# Reshaping a nanobody against a PemK-like, MazF-like toxin

The surface this nanobody covers is a patchwork of strands and loops, with hydrophobic side chains lying among charged ones. It belongs to a PemK-like, MazF-like toxin of a type II toxin-antitoxin system from Mucilaginibacter. All structures and binding effects here are predictions, not measurements.

Target sequence: MSFKEGHIVALNFEMPNDGSYLEHPAVIISCDEVYSKDKCYVCVMISGTEQTDRFSFKLDSTMYEKPHIGKKSQVRCHLILYVLEKYILDLQPFNKLTPQAMERLIAHINDATFDAA

Starting nanobody: DVQLVESGGGLVQAGGSLRVSCAASGRGLDDYLFGWFRQAPGKEREFVAAISWDDGSTYYADSVKGRFTISRDSAKNTVYLQMNSLKPEDTAVYYCAAVLDLITADQLPSLRFRYWGQGTQVTVSS

Modelled complex:
């Protein structure tokens, strides 16, 4: 089963220096057609740091489909990447952002990261 | 890549106490939720307790609530499970485990934890 926009996943990055892997959280922002065409996703990184800047989209308990029990997090709206399906570590997502939270996140990405013209 | 090594298991009489330890190493430990699971012979692995590395929030299975305390020492990168008022039914191999601190409550008892130690045996004699 493919992941959907809003799904929270763990990404696996191979470090070039020593061949080790770095696990990092992300939210899927791409639509189903991206996956159907190229078996990949567009993601934006999640961070647990509390310090914020203009690229921060803070996540609160109301934004999750299921109650989040972990630490407070933010989406780092400038850290956008595409990932092949094989770099998603789990077969199922950790959680999912609500449609309302996704709408706000996409708006923030557009306003902060792309400086809409 | 997180590595977990348990220690401190042993034999204890019912009503006694024991502390098991989990030494963690790797990158980004403060991004992880750490937990203890146990597996008795012939039974499925079950959730015991978990702690968020970053803010210290704790979670317990009903069967151990009030008897067990999970804690951490960030200076030593170590997670502890203090087990008091031990019962013969607490006899099990205790596993330390870790997962990115993104989970929901219904995921705590699951096999969704990414990293696992090799386990330490706790035996409670009657």
């Amino acid at each position: 089963m493919s992941f959907k926009e809003g799904h929270i996943v763990a990404l696996n990055f191979e470090m070039p220096n020593d061949g080790s892997y770095l696990e990092h959280p992300a939210v899927i922002i791409s639509c189903d057609e991206v996956y159907s065409k190229d078996k990949c996703y567009v993601c934006v990184m999640i961070s647990g740091t509390e310090q914020t800047d203009r690229f921060s989209f803070k996540l609160d308990s109301t934004m999750y489909e299921k109650p989040h029990i972990g630490k407070k997090s933010q989406v780092r709206c400038h850290l956008i990447l595409y990932v092949l399906e094989k770099y998603i570590l789990d077969l199922q997502p950790f959680n999912k952002l609500t449609p309302q939270a996704m709408e706000r996140l996409i708006a923030h990405i557009n306003d902060a990261t792309f400086d809409a013209a | 890549d997180v590595q977990l090594v348990e220690s401190g298991g042993g034999l204890v009489q019912a009503g006694g106490s024991l502390r098991v330890s989990c030494a963690a190493s790797g990158r980004g430990l403060d991004d992880y939720l750490f937990g203890w699971f146990r597996q008795a012979p012939g039974k499925e692995r079950e959730f015991v307790a978990a702690i968020s590395w970053d803010d210290g929030s704790t979670y317990y299975a009903d069967s151990v609530k009030g008897r067990f305390t999970i804690s951490r020492d960030s200076a030593k990168n170590t997670v502890y499970l203090q087990m008091n008022s031990l019962k013969p039914e607490d006899t099990a191999v205790y596993y330390c485990a870790a997962v990115l601190d993104l989970i929901t409550a219904d995921q705590l008892p699951s096999l969704r934890f990414r990293y696992w130690g090799q386990g330490t045996q706790v035996t409670v004699s009657s």

Numbering is sequential along each chain, not by an antibody scheme. Each variant is built on the template, meaning the best design so far, and every substitution is in the binder.

## Arginine in place of Ser57

Ser57, in CDR2, has no lasting contact with the target. Once arginine replaces it, the binder is predicted to grip more tightly than the starting design.

Arg57 hydrogen-bonds to the backbone of target Ile69 and rests against Gly70, while the binder's CDR3 gains backbone bonds to the same loop. Arginine's reach probably helps secure that loop. This variant becomes the template.

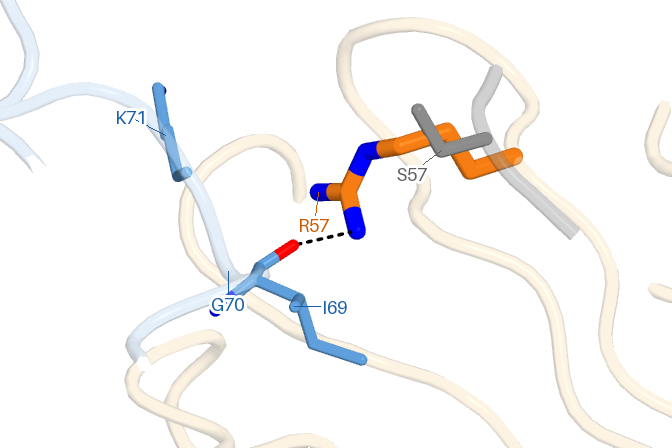
Arginine (orange) replaces Ser57 (gray), with target Ile69, Gly70 and Lys71 in blue. Each close-up shows one of several predicted models, with close polar atoms joined by dashes; the discussion ignores those that don't recur across predictions.

## Glutamine in place of Arg112

Arg112, in CDR3, forms a salt bridge with target Asp90 and hydrogen-bonds to the backbone of Gln92. The predicted binding outlook for glutamine here is likely neutral.

Gln112 holds no steady contact, which suggests those bonds add little overall. The template keeps arginine.

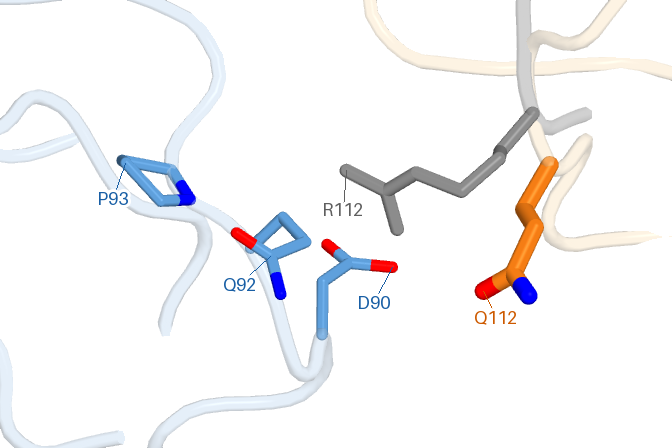
Glutamine replaces Arg112, shown with target Asp90, Gln92 and Pro93.

## Serine in place of Asp54, tyrosine in place of Ala105

Asp54, in CDR2, pairs with target Lys71, and Ala105, in CDR3, sits against target Ile69. Assessed with both substitutions, the modelled binder underperforms the template.

Ser54 cannot form the salt bridge, and Tyr105 only grazes target Pro67 and Ile69. Either could be responsible, and neither is kept.

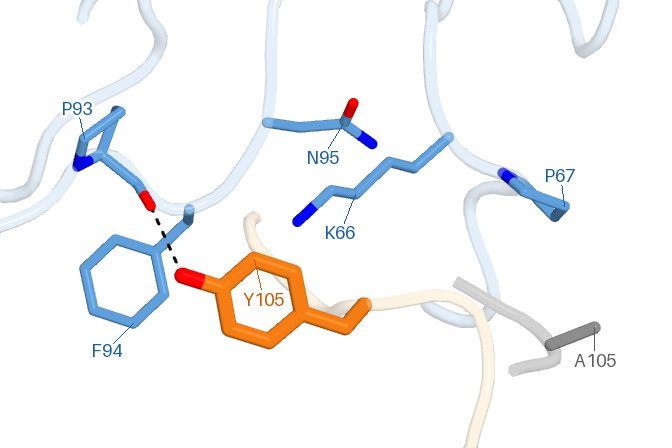
Tyrosine replaces Ala105, with the old binder overlaid on the new pose and target Lys66, Pro67 and Phe94 shown.

## Asparagine in place of Tyr115

Tyr115, in CDR3, hydrogen-bonds to target Glu23. Set against the template, the asparagine variant has inferior predicted binding.

Asn115 hardly reaches the glutamate. Its amide can donate a hydrogen bond, but the side chain is probably too short. Tyrosine stays.

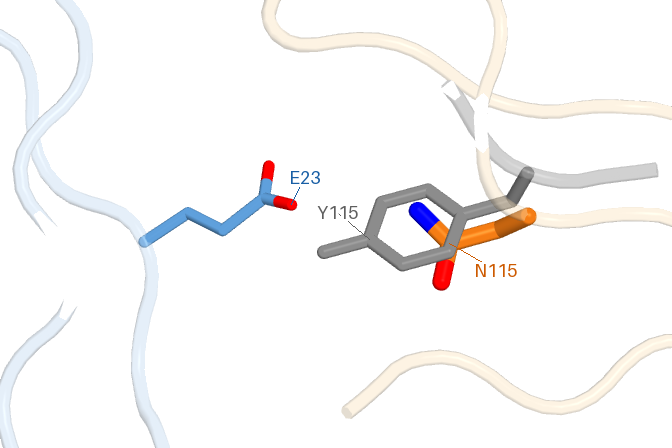
Asparagine replaces Tyr115, shown with target Glu23.

## Tyrosine in place of Ile103

Ile103, in CDR3, bonds backbone to backbone with target Ile69 and Gly70 and leans on Ile69. Change it to tyrosine, and what follows is a large predicted impairment of binding.

The variant cannot be placed reliably on the target, so contacts offer no explanation. The ring may be too bulky for the backbones to meet. Isoleucine stays.

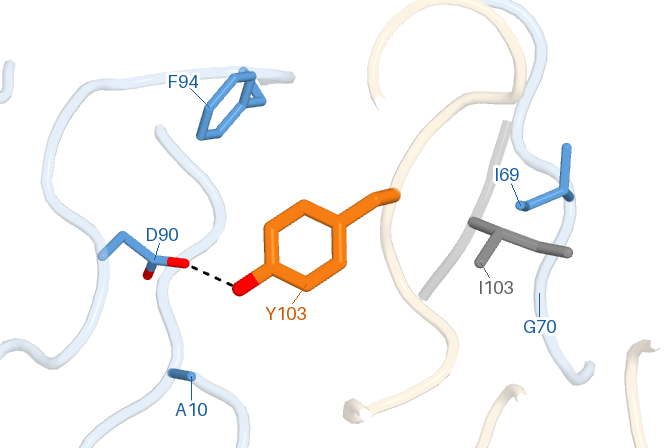
Tyrosine replaces Ile103, shown with target Ile69, Gly70 and Phe94.

## Threonine in place of Ser52, methionine in place of Leu102, phenylalanine in place of Ala105

Ser52, in CDR2, has no stable contact. In CDR3, Leu102 lies against target Pro25 and Phe94, and Ala105 against Ile69. In silico, the triple variant's affinity improves over the template.

Met102 keeps leucine's partners and adds target Ile8 and Ile46. Phe105 spreads across target Pro67, His68 and Ile69, while Thr52 just brushes Ile69. Broader hydrophobic contact is the likely benefit, though no single substitution can be credited. All three carry forward.

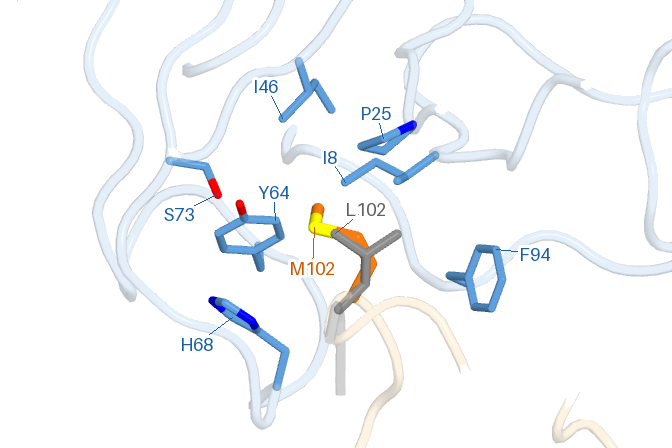
Methionine replaces Leu102, shown with target Ile8, Pro25, Ile46 and Phe94.

## Serine in place of Asp30, threonine in place of Pro109

Asp30, in CDR1, holds target Lys71 through a salt bridge and a hydrogen bond from its own backbone. Pro109, in CDR3, has no steady partner. Once both substitutions are made, the binder is expected to grip more tightly than the template.

Ser30 keeps only the backbone bond, Thr109 finds no partner, and binder Tyr59 gains a hydrogen bond to the backbone of target Ile69. Other contacts disappear, leaving the gain without a clear explanation. Both substitutions join the template.

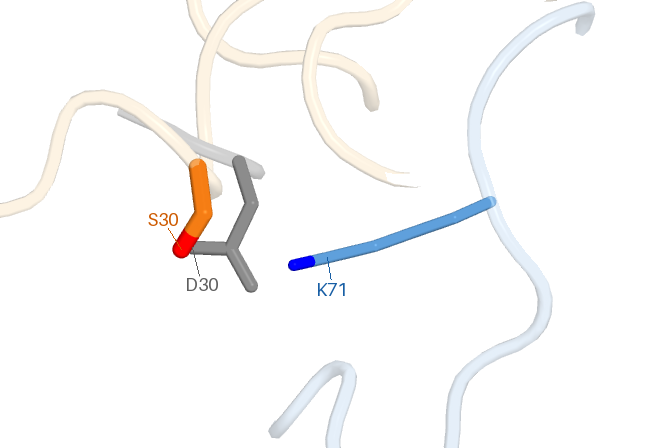
Serine replaces Asp30, shown with target Lys71.

## Alanine in place of Asp101 and Ser110

In CDR3, Asp101 touches target Gly70 and Lys71, while Ser110 has no regular contact. With alanine at both, the computed outlook is likely neutral.

Ala101 only skims those residues and Ala110 remains unengaged, so neither original side chain seems essential. The template is unchanged.

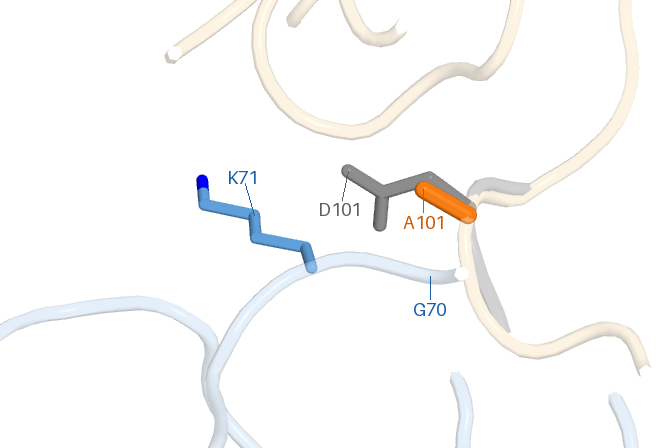
Alanine replaces Asp101, shown with target Gly70 and Lys71.

## Alanine in place of Leu33, asparagine in place of Tyr59

Leu33, in CDR1, grazes target Ile69. Tyr59, in CDR2, rests on that residue and bonds to its backbone. Assessed with both substitutions, the modelled binder outperforms the template.

Ala33 still grazes target Ile69, and Asn59 loses contact. Elsewhere, binder Thr52 settles onto target Ile69, Val99 meets target Phe94, and Asp101 gains a backbone bond with target Gly70. Smaller side chains may let the loops seat better. Both substitutions are kept.

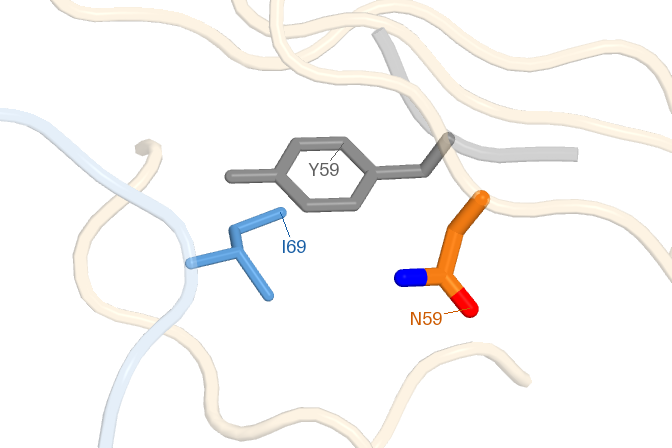
Asparagine replaces Tyr59, shown with target Ile69.

## Tyrosine in place of Arg114

Arg114, in CDR3, forms salt bridges with target Glu23 and Asp90 and bonds to the backbone of Leu89. Set against the template, the tyrosine variant has far inferior predicted binding.

Tyr114 still touches these residues and hydrogen-bonds to Asp90, but it is uncharged. Losing the positive charge between the acids probably explains the drop. Arginine stays.

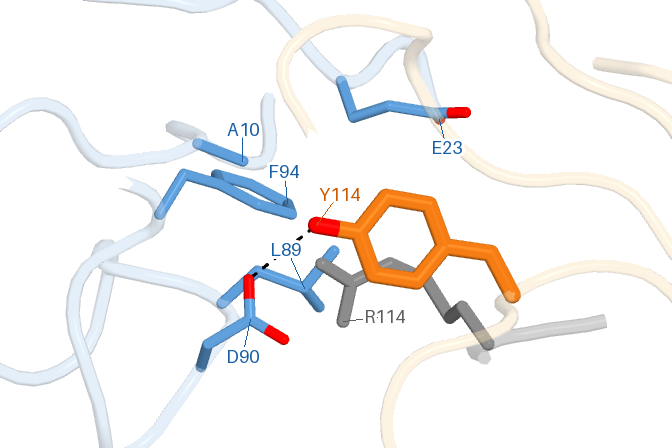
Tyrosine replaces Arg114, shown with target Glu23, Leu89 and Asp90.

## Proline in place of Leu100

Leu100, in CDR3, nestles against target Glu23, Pro25 and Phe94. Change it to proline, and the expected result is impaired binding.

Pro100 retains only Phe94. Its compact ring covers less surface and may also constrain the loop awkwardly. The template keeps leucine.

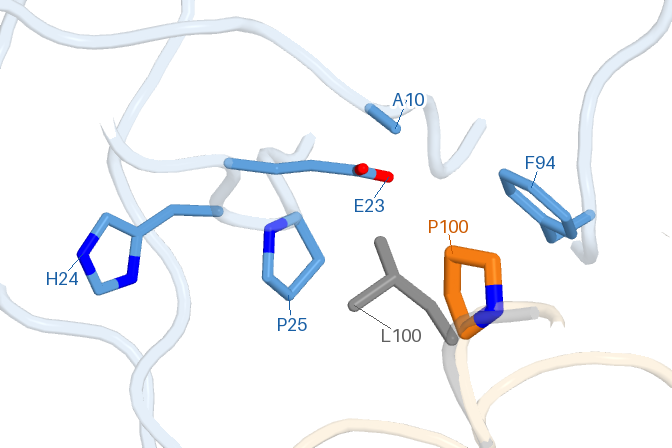
Proline replaces Leu100, shown with target Glu23, Pro25 and Phe94.

## Threonine in place of Ser30

Ser30 bonds to target Lys71 through its backbone. In silico, the threonine variant's affinity is on par with the template.

Thr30 does not maintain that bond, which suggests it contributes little. Serine stays.

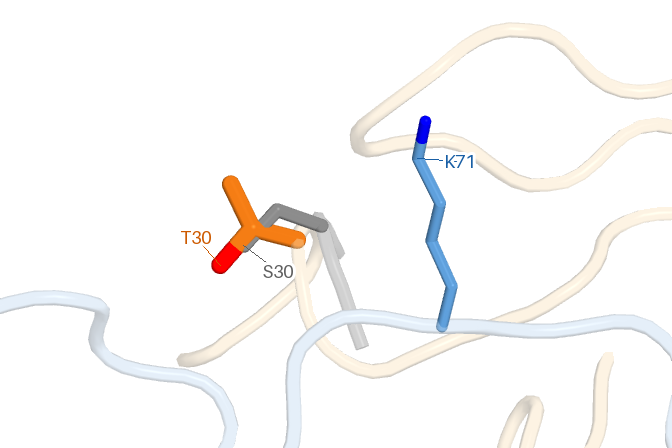
Threonine replaces Ser30, shown with target Lys71.

## Arginine in place of Tyr32, methionine in place of Ile103

Tyr32, in CDR1, hydrogen-bonds to target Glu23. Ile103 touches target Ile69 and Phe94 and pairs with the Ile69 backbone. Once both are replaced, the binder is predicted to grip far more loosely than the template.

Arg32 forms a salt bridge with target Glu23. Met103 adds a backbone bond to target Gly70 but loses Phe94. The new polar bonds apparently cannot offset a poorer fit, though either substitution could be the cause. Neither is kept.

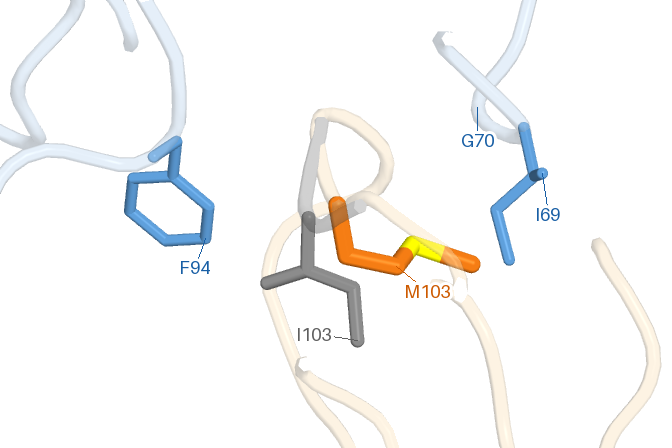
Methionine replaces Ile103, shown with target Ile69, Gly70 and Phe94.

## Arginine in place of Thr52

Thr52 sits against target Ile69. The predicted binding outlook for arginine here is likely negative.

Arg52 keeps that contact and bonds to the Ile69 backbone, but binder Met102 loses target Tyr64 and Phe105 loses target Pro67. The larger side chain may nudge CDR3 out of position. Threonine stays.

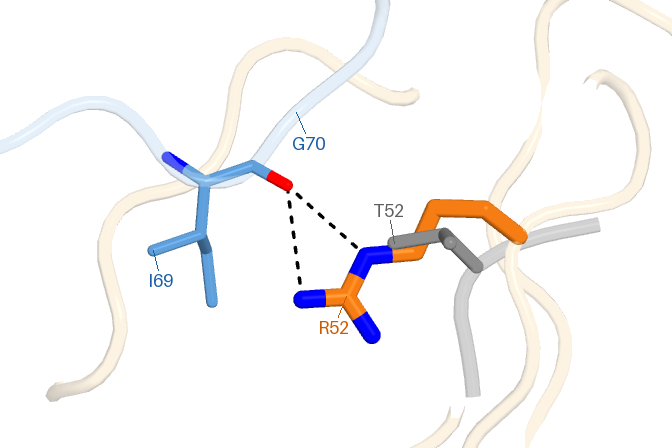
Arginine replaces Thr52, shown with target Ile69 and Gly70.

## Isoleucine in place of Thr104

Thr104, in CDR3, touches target Lys66 and Asn95. Assessed with isoleucine here, the modelled binder underperforms the template by a wide margin.

Ile104 instead pairs with the backbone of target Ile69 and Gly70, where binder Ile103 usually sits, and Tyr32 loses its bond to target Glu23. The loop seems to slip out of register, perhaps because isoleucine suits threonine's polar neighbors poorly. The substitution is dropped.

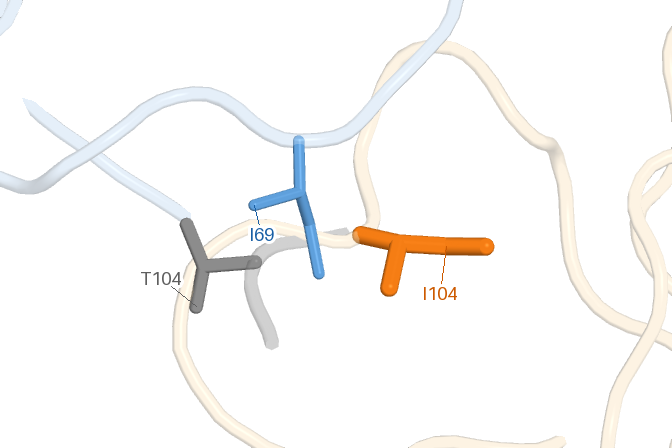
Isoleucine replaces Thr104, shown with target Ile69 and the old binder overlaid on the new pose.

## Lysine in place of Arg112

Arg112 now bonds to the backbones of target Gln92 and Pro93 and lies against Phe94. Set against the template, the lysine variant is indistinguishable in predicted binding.

Lys112 trades the Pro93 bond for a salt bridge with target Asp90. As with glutamine, the position appears tolerant. Arginine stays.

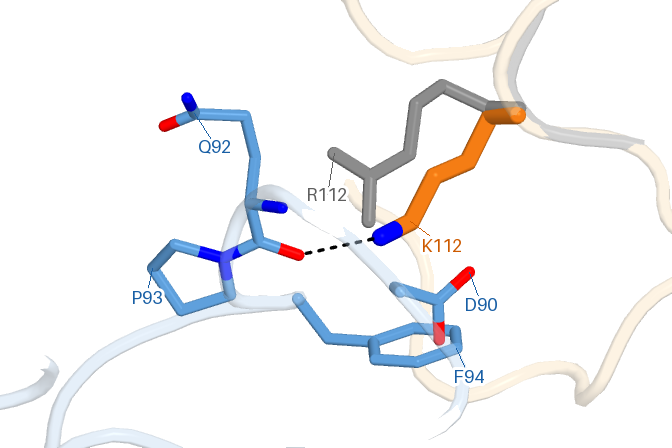
Lysine replaces Arg112, shown with target Asp90, Gln92, Pro93 and Phe94.

## Tryptophan in place of Ser30

Ser30 meets the target through its backbone bond to Lys71. Change it to tryptophan, and no net effect on binding is predicted.

Trp30 keeps that bond, and binder Asp101 gains a salt bridge with the same lysine. The ring finds no steady partner, which may be why its size matters little. The template is unchanged.

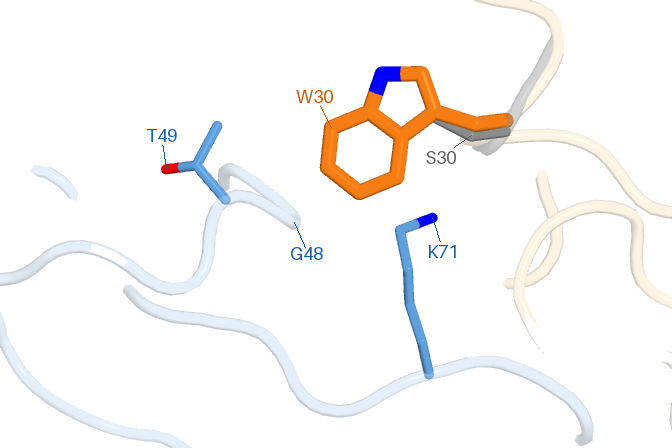
Tryptophan replaces Ser30, shown with target Gly48, Thr49 and Lys71.

## What this target wants from a binder

The best design overall carries Ser30, Ala33, Thr52, Arg57, Asn59, Met102, Phe105 and Thr109. It is predicted to bind far better than the starting nanobody, with a confidently modelled interface.

Final sequence: DVQLVESGGGLVQAGGSLRVSCAASGRGLSDYAFGWFRQAPGKEREFVAAITWDDGRTNYADSVKGRFTISRDSAKNTVYLQMNSLKPEDTAVYYCAAVLDMITFDQLTSLRFRYWGQGTQVTVSS

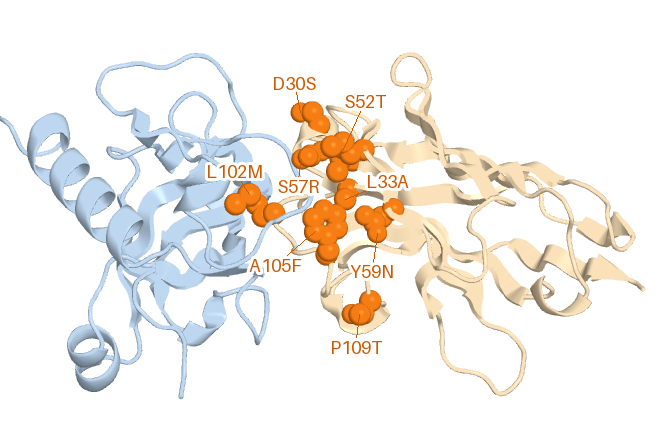
The final complex shows the target in pale blue and the binder in pale orange, with side chains that differ from the start as orange spheres.

The predictions favor an interface carried by CDR3. Hydrophobic side chains at binder positions 100, 102, 103 and 105 cover the surface around target Pro25, Ile69 and Phe94. Leucine is favored at 100 and isoleucine at 103, while Met102 and Phe105 are supported only as part of a group.

Around that core, the favored polar side chains have reach: Arg57 for the backbone of target Ile69 and Gly70, positively charged Arg114 between target Glu23 and Asp90, and Tyr115 as a hydrogen-bond donor to that glutamate. Small, polar threonine suits binder positions 52 and 104, while 30 and 112 accept several side chains.

The predictions argue against proline at 100, tyrosine at 103 or 114, isoleucine at 104, asparagine at 115 and arginine at 52. They favor preserving the fit of CDR3 over adding polar bonds at its expense.